# A nanobody interface with a bacterial GIY-YIG protein

## The starting interface

The starting design was a 120-residue nanobody, modeled with all three CDR loops against a bacterial GIY-YIG domain-containing protein.

Target sequence: MERGGCTYIMTNTFNNVYYIGVTSDLYSRVLEHKEKRYPTSFTSKYNCTKLVYFVFYPTIEEAIGDEKRLKKWNRDWKIKLIGDQNPKWIDLFDENL

Starting nanobody: EVQLVESGGGVVQPGRSLRLSCAASGFDIFFYGMHWVRQAPGKGLEWIGWIFIDDYTNYNPSLKSLVTISRDDSTNTLYLQMNSLRAEDTAIYYCARQKPNSYPGSADYWGKGTLVTVSS

Here is the predicted structure of the unmutated complex.
Amino acid sequence: MERGGCTYIMTNTFNNVYYIGVTSDLYSRVLEHKEKRYPTSFTSKYNCTKLVYFVFYPTIEEAIGDEKRLKKWNRDWKIKLIGDQNPKWIDLFDENL
Amino acid sequence: EVQLVESGGGVVQPGRSLRLSCAASGFDIFFYGMHWVRQAPGKGLEWIGWIFIDDYTNYNPSLKSLVTISRDDSTNTLYLQMNSLRAEDTAIYYCARQKPNSYPGSADYWGKGTLVTVSS
């Protein structure tokens, strides 16, 4: 069953470097980040292996639109979005996927 | 404490319009997916639609031409505009907050509902 598109945010253990991505398969994509499958990537370089936010849209095009909007948000707005919905900043991969 | 309180229900004549409100407290409505759902007498729940960040909306296809969901972030209030009301639109109308960081299809907080009766 196809899931449309998913916008998500990865961070490091200190919650101070953020990666915003979009995918049609959240579980597989987060696992690639965690395995550092692409060693020269942003998430590998900055150890962004913790999934802290995600949202599904009916289409990938809508998720891409949200990704672009989130990338324009300043750091404080990203922190507020994550903290309001995941106040303990837990890794959602283990609990929610 | 998260609370959702619906209002604006009542008796309305067929063909008329009605706007329902959902006052939210304990969280910032801007960051959450919010749903309207209704339950007619003796029936199951029927999803009406939802609104999310940047006023992204999606509606039940059978109701899309009759309803509009909006919100006012300054008053932390969700709205449902219903047009051309029919007797079959008689129901208890609920607002609900989408469970964050989850696969689609679940809500974590619900209002108590507001009754709309469409009757001549």

All structures and effects on binding described here were computed, and none was tested experimentally. Numbering runs sequentially along each chain, without an antibody scheme.

In CDR1, Phe30 and Phe31 lay against the target's Trp73 and Trp77, and Tyr32 met its Asp84 and Gln85. CDR2 set Phe52 on a target strand, while Asp54 and Tyr56 reached the target's helical Arg69 and Glu62, respectively. In CDR3, Asn101 hydrogen-bonded to the backbone of target Phe54, and Tyr103 and Pro104 covered target Phe56.

Each new design was made from the best so far, called the baseline, and compared with it.

## CDR2 and CDR3 around the target's strands

The mutations F52L/N101A sharply decreased predicted affinity. Binder Phe52 had rested on target Val55 and Tyr57, while binder Asn101 had combined hydrogen bonding with packing against target Phe54 and Leu92. The mutant could not be placed reliably on the target. Losing the aromatic ring, the amide or both may have been responsible.

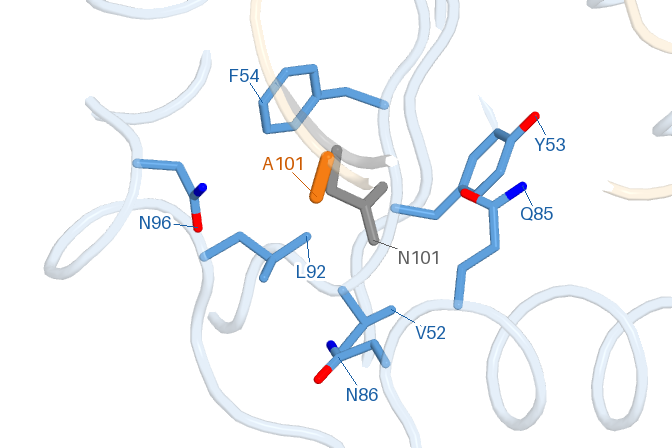
N101A near target Tyr53, Phe54, Leu92 and Asn96, with the old side chain gray, the new one orange and target residues blue. Each close-up shows one of several predicted models, with close polar atoms joined by dashes; only those that persist from model to model count as bonds in the text.

N101R/Y103F, both in CDR3, also came out far behind in the prediction. A long, charged side chain replaced the compact amide, and the ring that had touched target Phe56 and Leu97 lost its hydroxyl. Arginine may have been hard to accommodate, but the modeled complex was too uncertain to show this.

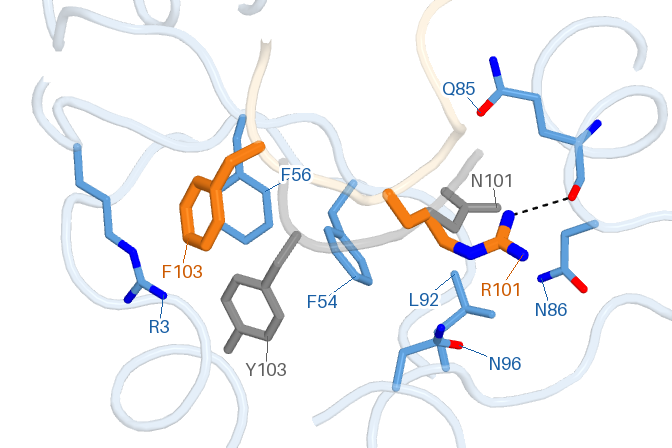
N101R/Y103F beside target Phe54, Phe56, Leu92 and Asn96.

With I53L, predicted affinity was essentially unchanged. This CDR2 residue leaned on target Trp73 as either isoleucine or leucine, suggesting that the site accepted both branching patterns. Binder Trp50 picked up a contact with target Tyr57 without evident benefit, and the starting design remained the baseline.

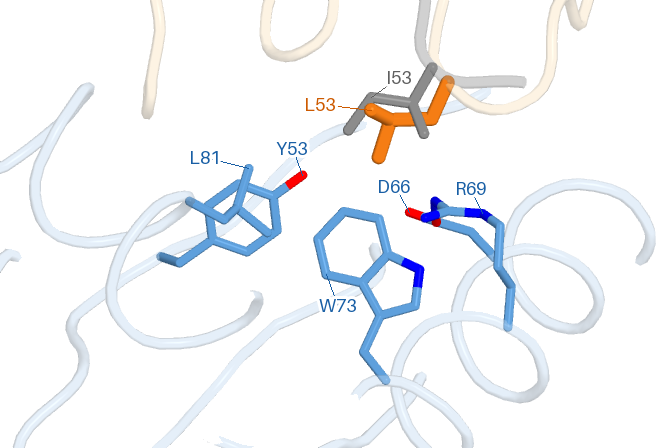
I53L among target Tyr53, Asp66, Arg69, Trp73 and Leu81.

I53L/S102G was expected to be a much weaker binder, and it had no dependable orientation on the target. Because I53L alone had been tolerated, the comparison implicated S102G, at least in this pairing. Binder Ser102 had only grazed target Phe54 and Phe56, so glycine may have acted by making CDR3 more flexible.

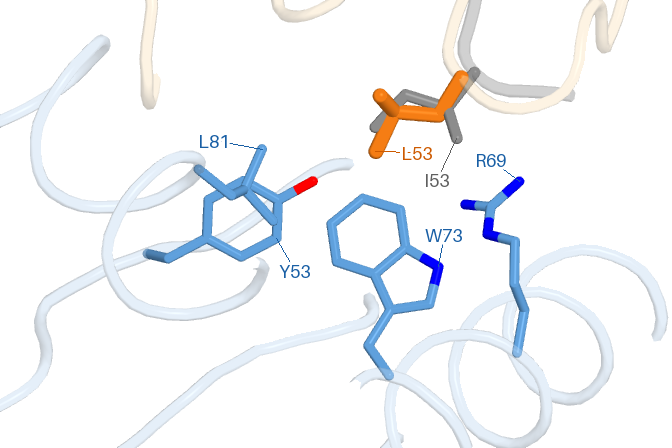
The I53L mutation of I53L/S102G, with target Tyr53, Arg69, Trp73 and Leu81.

F52M/S102V was predicted to diminish binding greatly. Flexible methionine replaced the rigid ring on target Val55 and Tyr57, and branched valine replaced the small CDR3 serine. Either could have disturbed the fit, but no trustworthy complex emerged and their effects could not be separated.

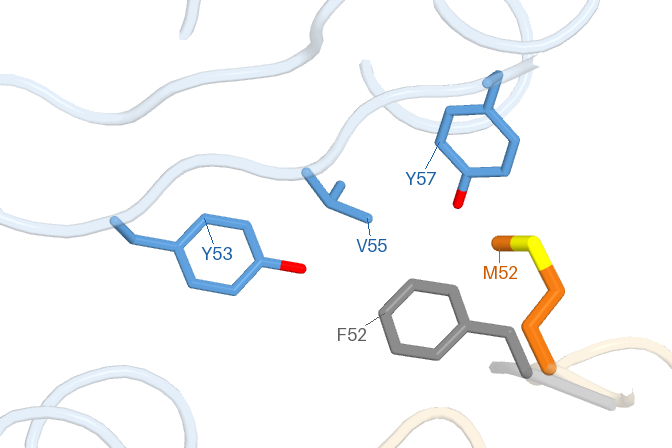
F52M, laid onto the earlier design's pose, beside target Tyr53, Val55 and Tyr57.

## The aromatic residues of CDR1 and CDR2

For F31W/F52M, predicted affinity decreased steeply. Binder Phe31 had nestled among target Trp73, Trp77, Lys80 and Leu81, where a larger indole might have been crowded. However, the ring at binder position 52 was also gone, and the nanobody's placement was too doubtful to support either explanation.

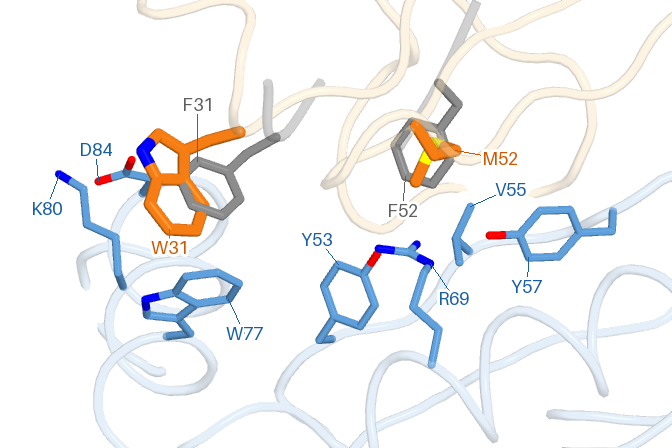
F31W/F52M with target Val55, Tyr57, Trp77, Lys80 and Asp84.

For F52Y, predicted affinity increased greatly. The ring kept its contact with target Val55, gave up that with Tyr57, and now carried a hydroxyl; the new residue hydrogen-bonded to target Tyr53 and Gln85. Neighboring binder Ile53 also gained packing against target Leu81. Tyrosine probably suited this site because it could cover a hydrophobic side chain while reaching polar partners nearby. This design became the baseline.

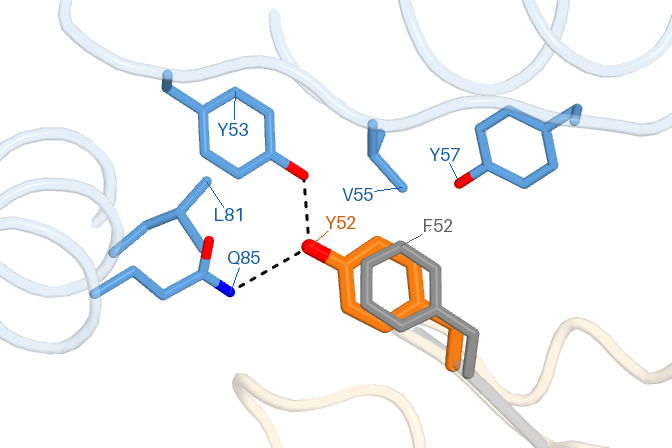
F52Y among target Tyr53, Val55, Tyr57, Leu81 and Gln85.

## The CDR1 edge and the middle of CDR3

D28L/S102T came out behind in the prediction. Both before and after, binder residue 28 in CDR1 merely brushed target Asp84, and residue 102 lay at the fringe of target Phe54 and Phe56. Elsewhere, binder Tyr52 and Asn101 lost the hydrogen bonds they made to target Gln85 in the baseline. These peripheral mutations may therefore have shifted more central residues.

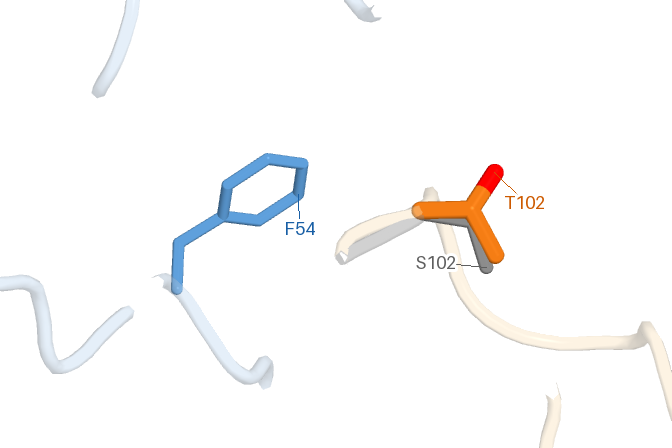
S102T next to target Phe54.

N101V/S102W produced a large decrease in predicted affinity. Valine lacked the amide of binder Asn101, which had bonded to the backbone of target Phe54 and Gln85, and tryptophan added considerable bulk next door. Both were plausible causes, although the modeling gave no credible arrangement to inspect. The baseline still carried only F52Y.

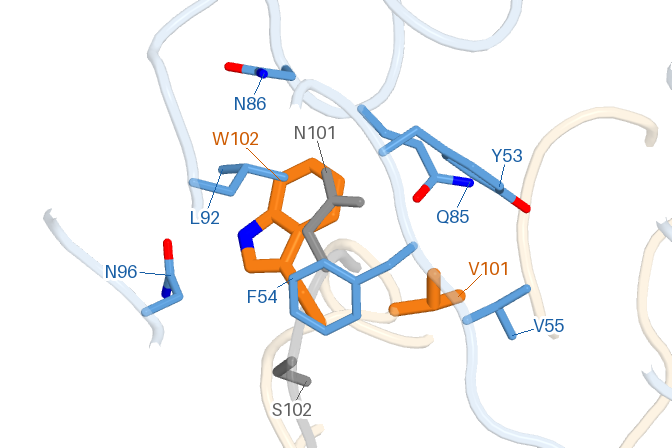
N101V/S102W near target Phe54, Gln85, Leu92 and Asn96.

## Contacts along the target's helices

Y32W/D54E was predicted to boost binding and became the baseline. In CDR1, Trp32 stayed against target Asp84 and Gln85, without tyrosine's hydrogen bond to the Asp84 backbone. In CDR2, Glu54 still touched target Arg69 but exchanged the salt bridge for a hydrogen bond to target Trp73. Binder Phe31 lost contact with target Trp77. The broader ring, the longer acidic side chain or both apparently outweighed these losses.

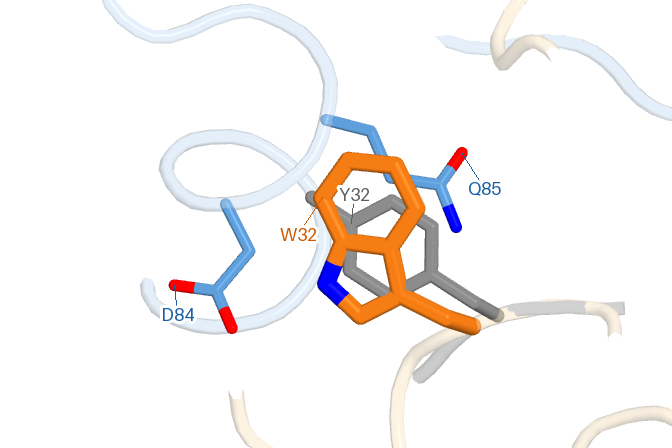
Y32W beside target Asp84 and Gln85.

I53L/A107F came out ahead in the prediction, and both mutations were carried forward. Binder Leu53 retained target Trp73 but not the Leu70 contact that isoleucine had by then acquired. Position 107 in CDR3 made no consistent target contact as either residue. Meanwhile, binder Glu54 and Asp55 formed salt bridges with target Arg69, a possible source of the gain. I53L had been neutral earlier, but in a different background, so neither mutation could be credited alone.

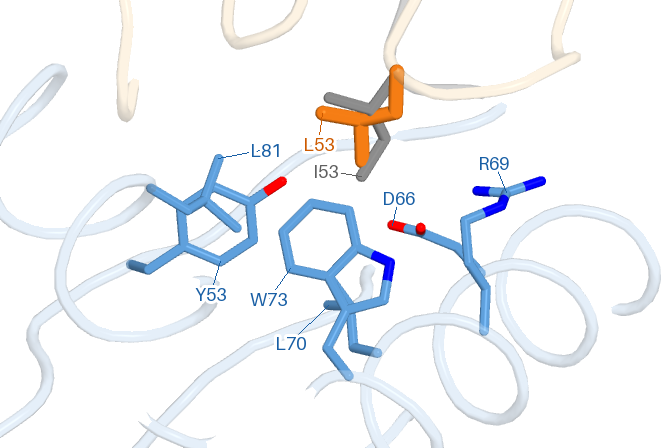
The I53L mutation of I53L/A107F, with target Arg69, Leu70, Trp73 and Leu81.

## Hydrogen-bonding positions across the loops

N101H left predicted affinity about level and was not retained. The asparagine's bonds to the backbone of target Phe54 and Gln85 disappeared. Histidine made its own hydrogen bond to Gln85 and spread its packing beyond target Phe54 and Leu92 to Tyr53, Gln85 and Asn86. This wider contact may have offset the missing bonds and the separation of binder Tyr103 from target Leu97.

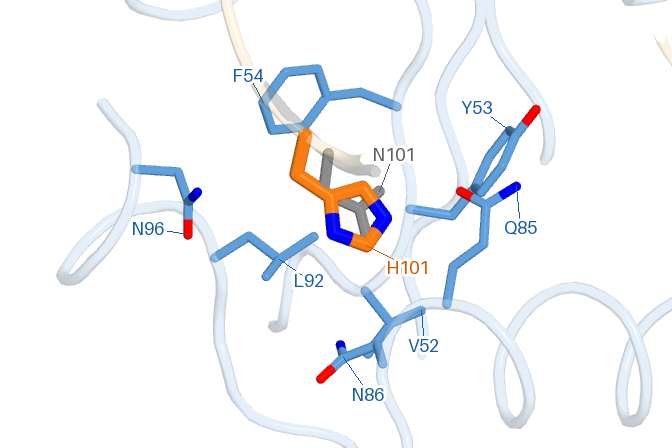
N101H among target Tyr53, Phe54, Gln85, Asn86, Leu92 and Asn96.

The CDR2 design E54A/Y56L was expected to be a far weaker binder. Alanine lost the salt bridge to target Arg69 and the hydrogen bond to Trp73. Leucine touched target Tyr57, Asp66 and Arg69 but could not reproduce tyrosine's hydrogen bond to Glu62. New packing, of binder Phe31 on target Trp77 and binder Asn58 on target Pro58, seemed a poor substitute for these polar interactions, though the cost of each mutation remained unknown.

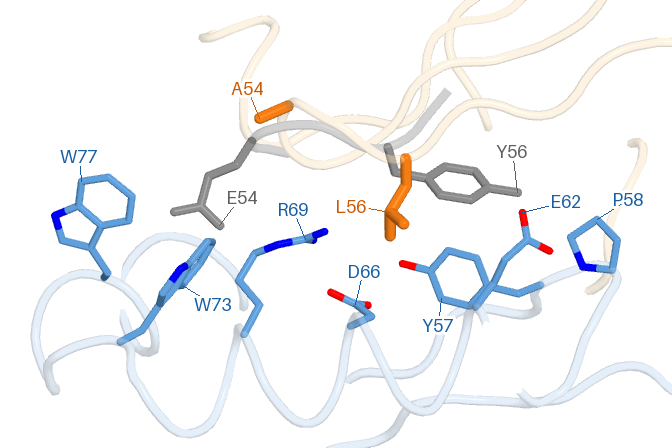
E54A/Y56L with target Tyr57, Glu62, Asp66, Arg69 and Trp73.

F31N/N101W roughly tied with the baseline in the prediction and was set aside. Binder Asn31 gave up target Trp73 and Lys80, kept Leu81 and hydrogen-bonded to Asp84. Binder Trp101 packed broadly, much as histidine had, but without asparagine's hydrogen bonds.

Elsewhere, binder Asp28 gained a salt bridge to target Lys80 while approaching the like-charged Asp84. Binder Glu54 lost its salt bridge, and binder Phe30 and Trp50 parted from target Trp77 and Tyr57, respectively. Gains and losses may have canceled, so neither mutation was shown to be neutral alone.

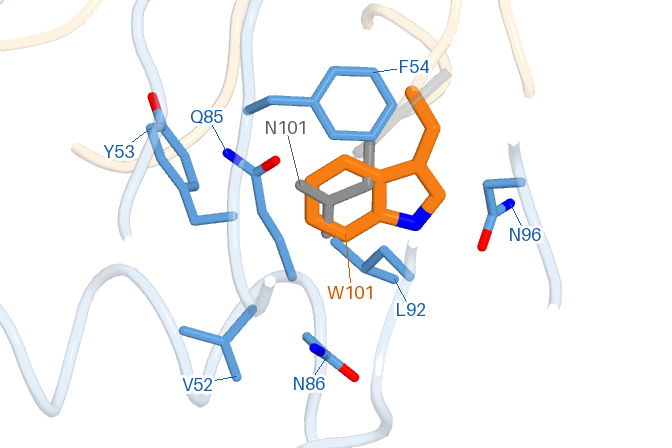
N101W among target Tyr53, Phe54, Gln85, Asn86, Leu92 and Asn96.

## The surface around target Val55 and Gln85

Y52V was predicted to diminish binding severely. Valine touched target Tyr57 but lost tyrosine's packing on Val55 and its hydrogen bonds to Tyr53 and Gln85. Although binder Leu53 gained target Asp66, binder Glu54 and Tyr103 disengaged from target Arg69 and Leu97, respectively. Such widespread changes from a single mutation suggested that Tyr52 helped position the surrounding interface.

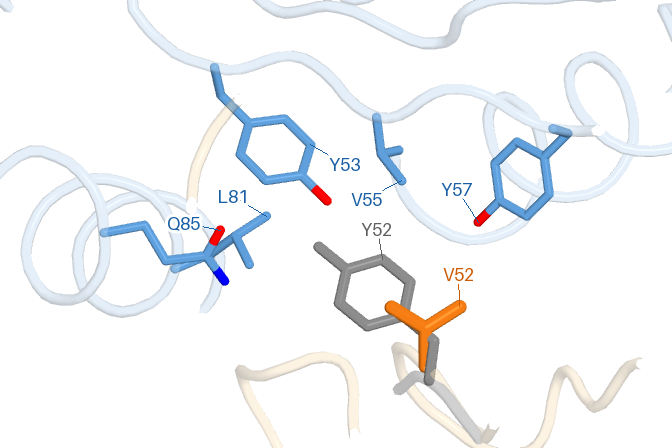
Y52V beside target Tyr53, Val55, Tyr57 and Gln85.

W50V/P100Y fell far behind in the prediction. Valine at CDR2 position 50 no longer reached target Tyr57. In CDR3, proline had rested on target Gln85, whereas Tyr100 also extended to Tyr53 and Val55. Binder Tyr52 lost its bond to that Tyr53 and its packing on Val55, meeting Tyr57 instead, and binder Trp32 left target Asp84. The new ring may have competed with Tyr52 for space, although removing Trp50 could also have contributed.

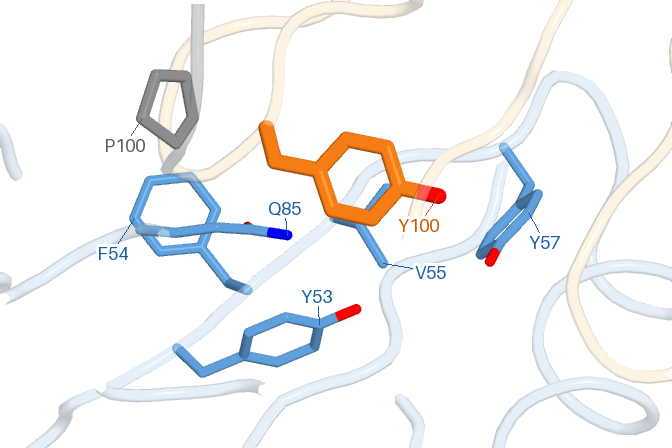
P100Y near target Tyr53, Val55, Tyr57 and Gln85.

With P100T, predicted affinity decreased. Threonine stayed against target Gln85 and added a hydrogen bond to its backbone, while binder Tyr103 lost target Leu97. The same loss had been tolerated with N101H, so the contacts did not readily explain the result.

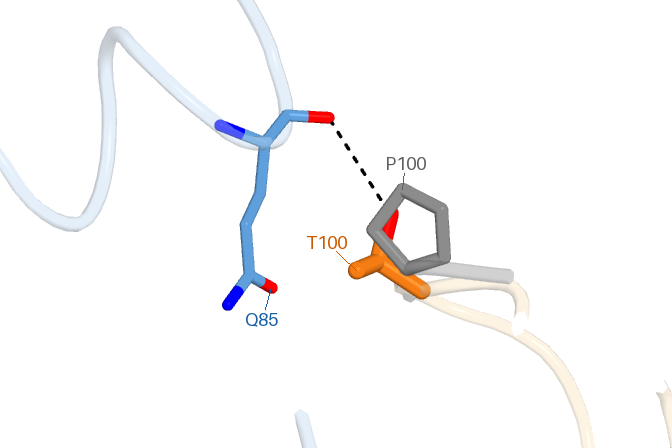
P100T next to target Gln85.

P100S/Y103F was expected to bind about as well as the baseline, which stayed in place. Serine made the same contacts with target Gln85 as threonine had, and binder Phe103 kept target Phe56 while losing Leu97. Proline was thus dispensable in this pairing. Threonine's extra methyl group may have fitted the loop less well, but the accompanying Y103F prevented a clean comparison.

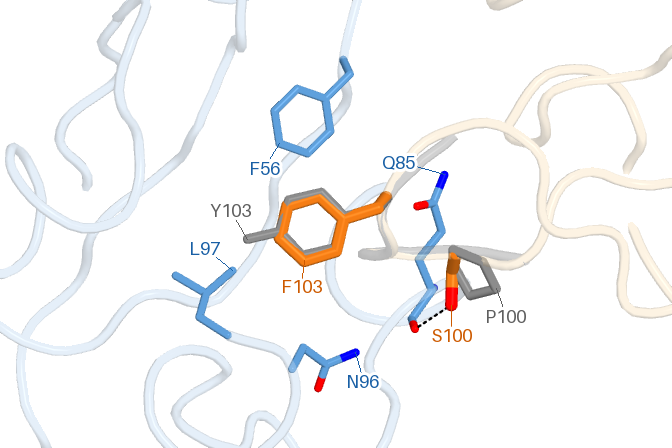
P100S/Y103F with target Phe56, Gln85, Asn96 and Leu97.

## The whole interface

The best design carried Y32W/F52Y/I53L/D54E/A107F. Its interface was modeled with confidence, and it was expected to be a much stronger binder than the starting nanobody.

Final nanobody: EVQLVESGGGVVQPGRSLRLSCAASGFDIFFWGMHWVRQAPGKGLEWIGWIYLEDYTNYNPSLKSLVTISRDDSTNTLYLQMNSLRAEDTAIYYCARQKPNSYPGSFDYWGKGTLVTVSS

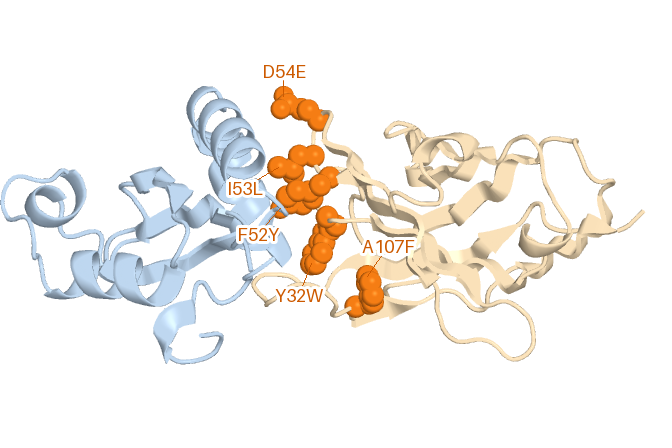
The final complex, with the target pale blue, the binder pale orange and the side chains that differ from the start as orange spheres.

The predictions most clearly favored tyrosine at binder position 52, with a ring for target Val55 and a hydroxyl for Tyr53 and Gln85. The preferred CDR2 also offered an aliphatic residue at 53 to target Trp73, acidic residues at 54 and 55 to target Arg69, and tyrosine at 56 to target Tyr57 and Glu62. Aromatic residues at binder positions 30 to 32 covered the target surface from Trp73 to Gln85, although Asn31 was tolerated alongside Trp101.

In CDR3, the predictions accepted either a hydrogen-bonding asparagine or a broadly packing ring at 101, near target Phe54 and Leu92. They favored a compact residue at 100, proline or possibly serine, and allowed tyrosine or phenylalanine at 103 over target Phe56.

The changes to avoid were aliphatic residues at binder position 52, threonine at 100, and the joint removal of polar groups at 54 and 56. Designs that replaced Ser102, put alanine, valine or arginine at 101, or combined Val50 with Tyr100 were also predicted to bind more weakly, though those mutations were seen only in pairs.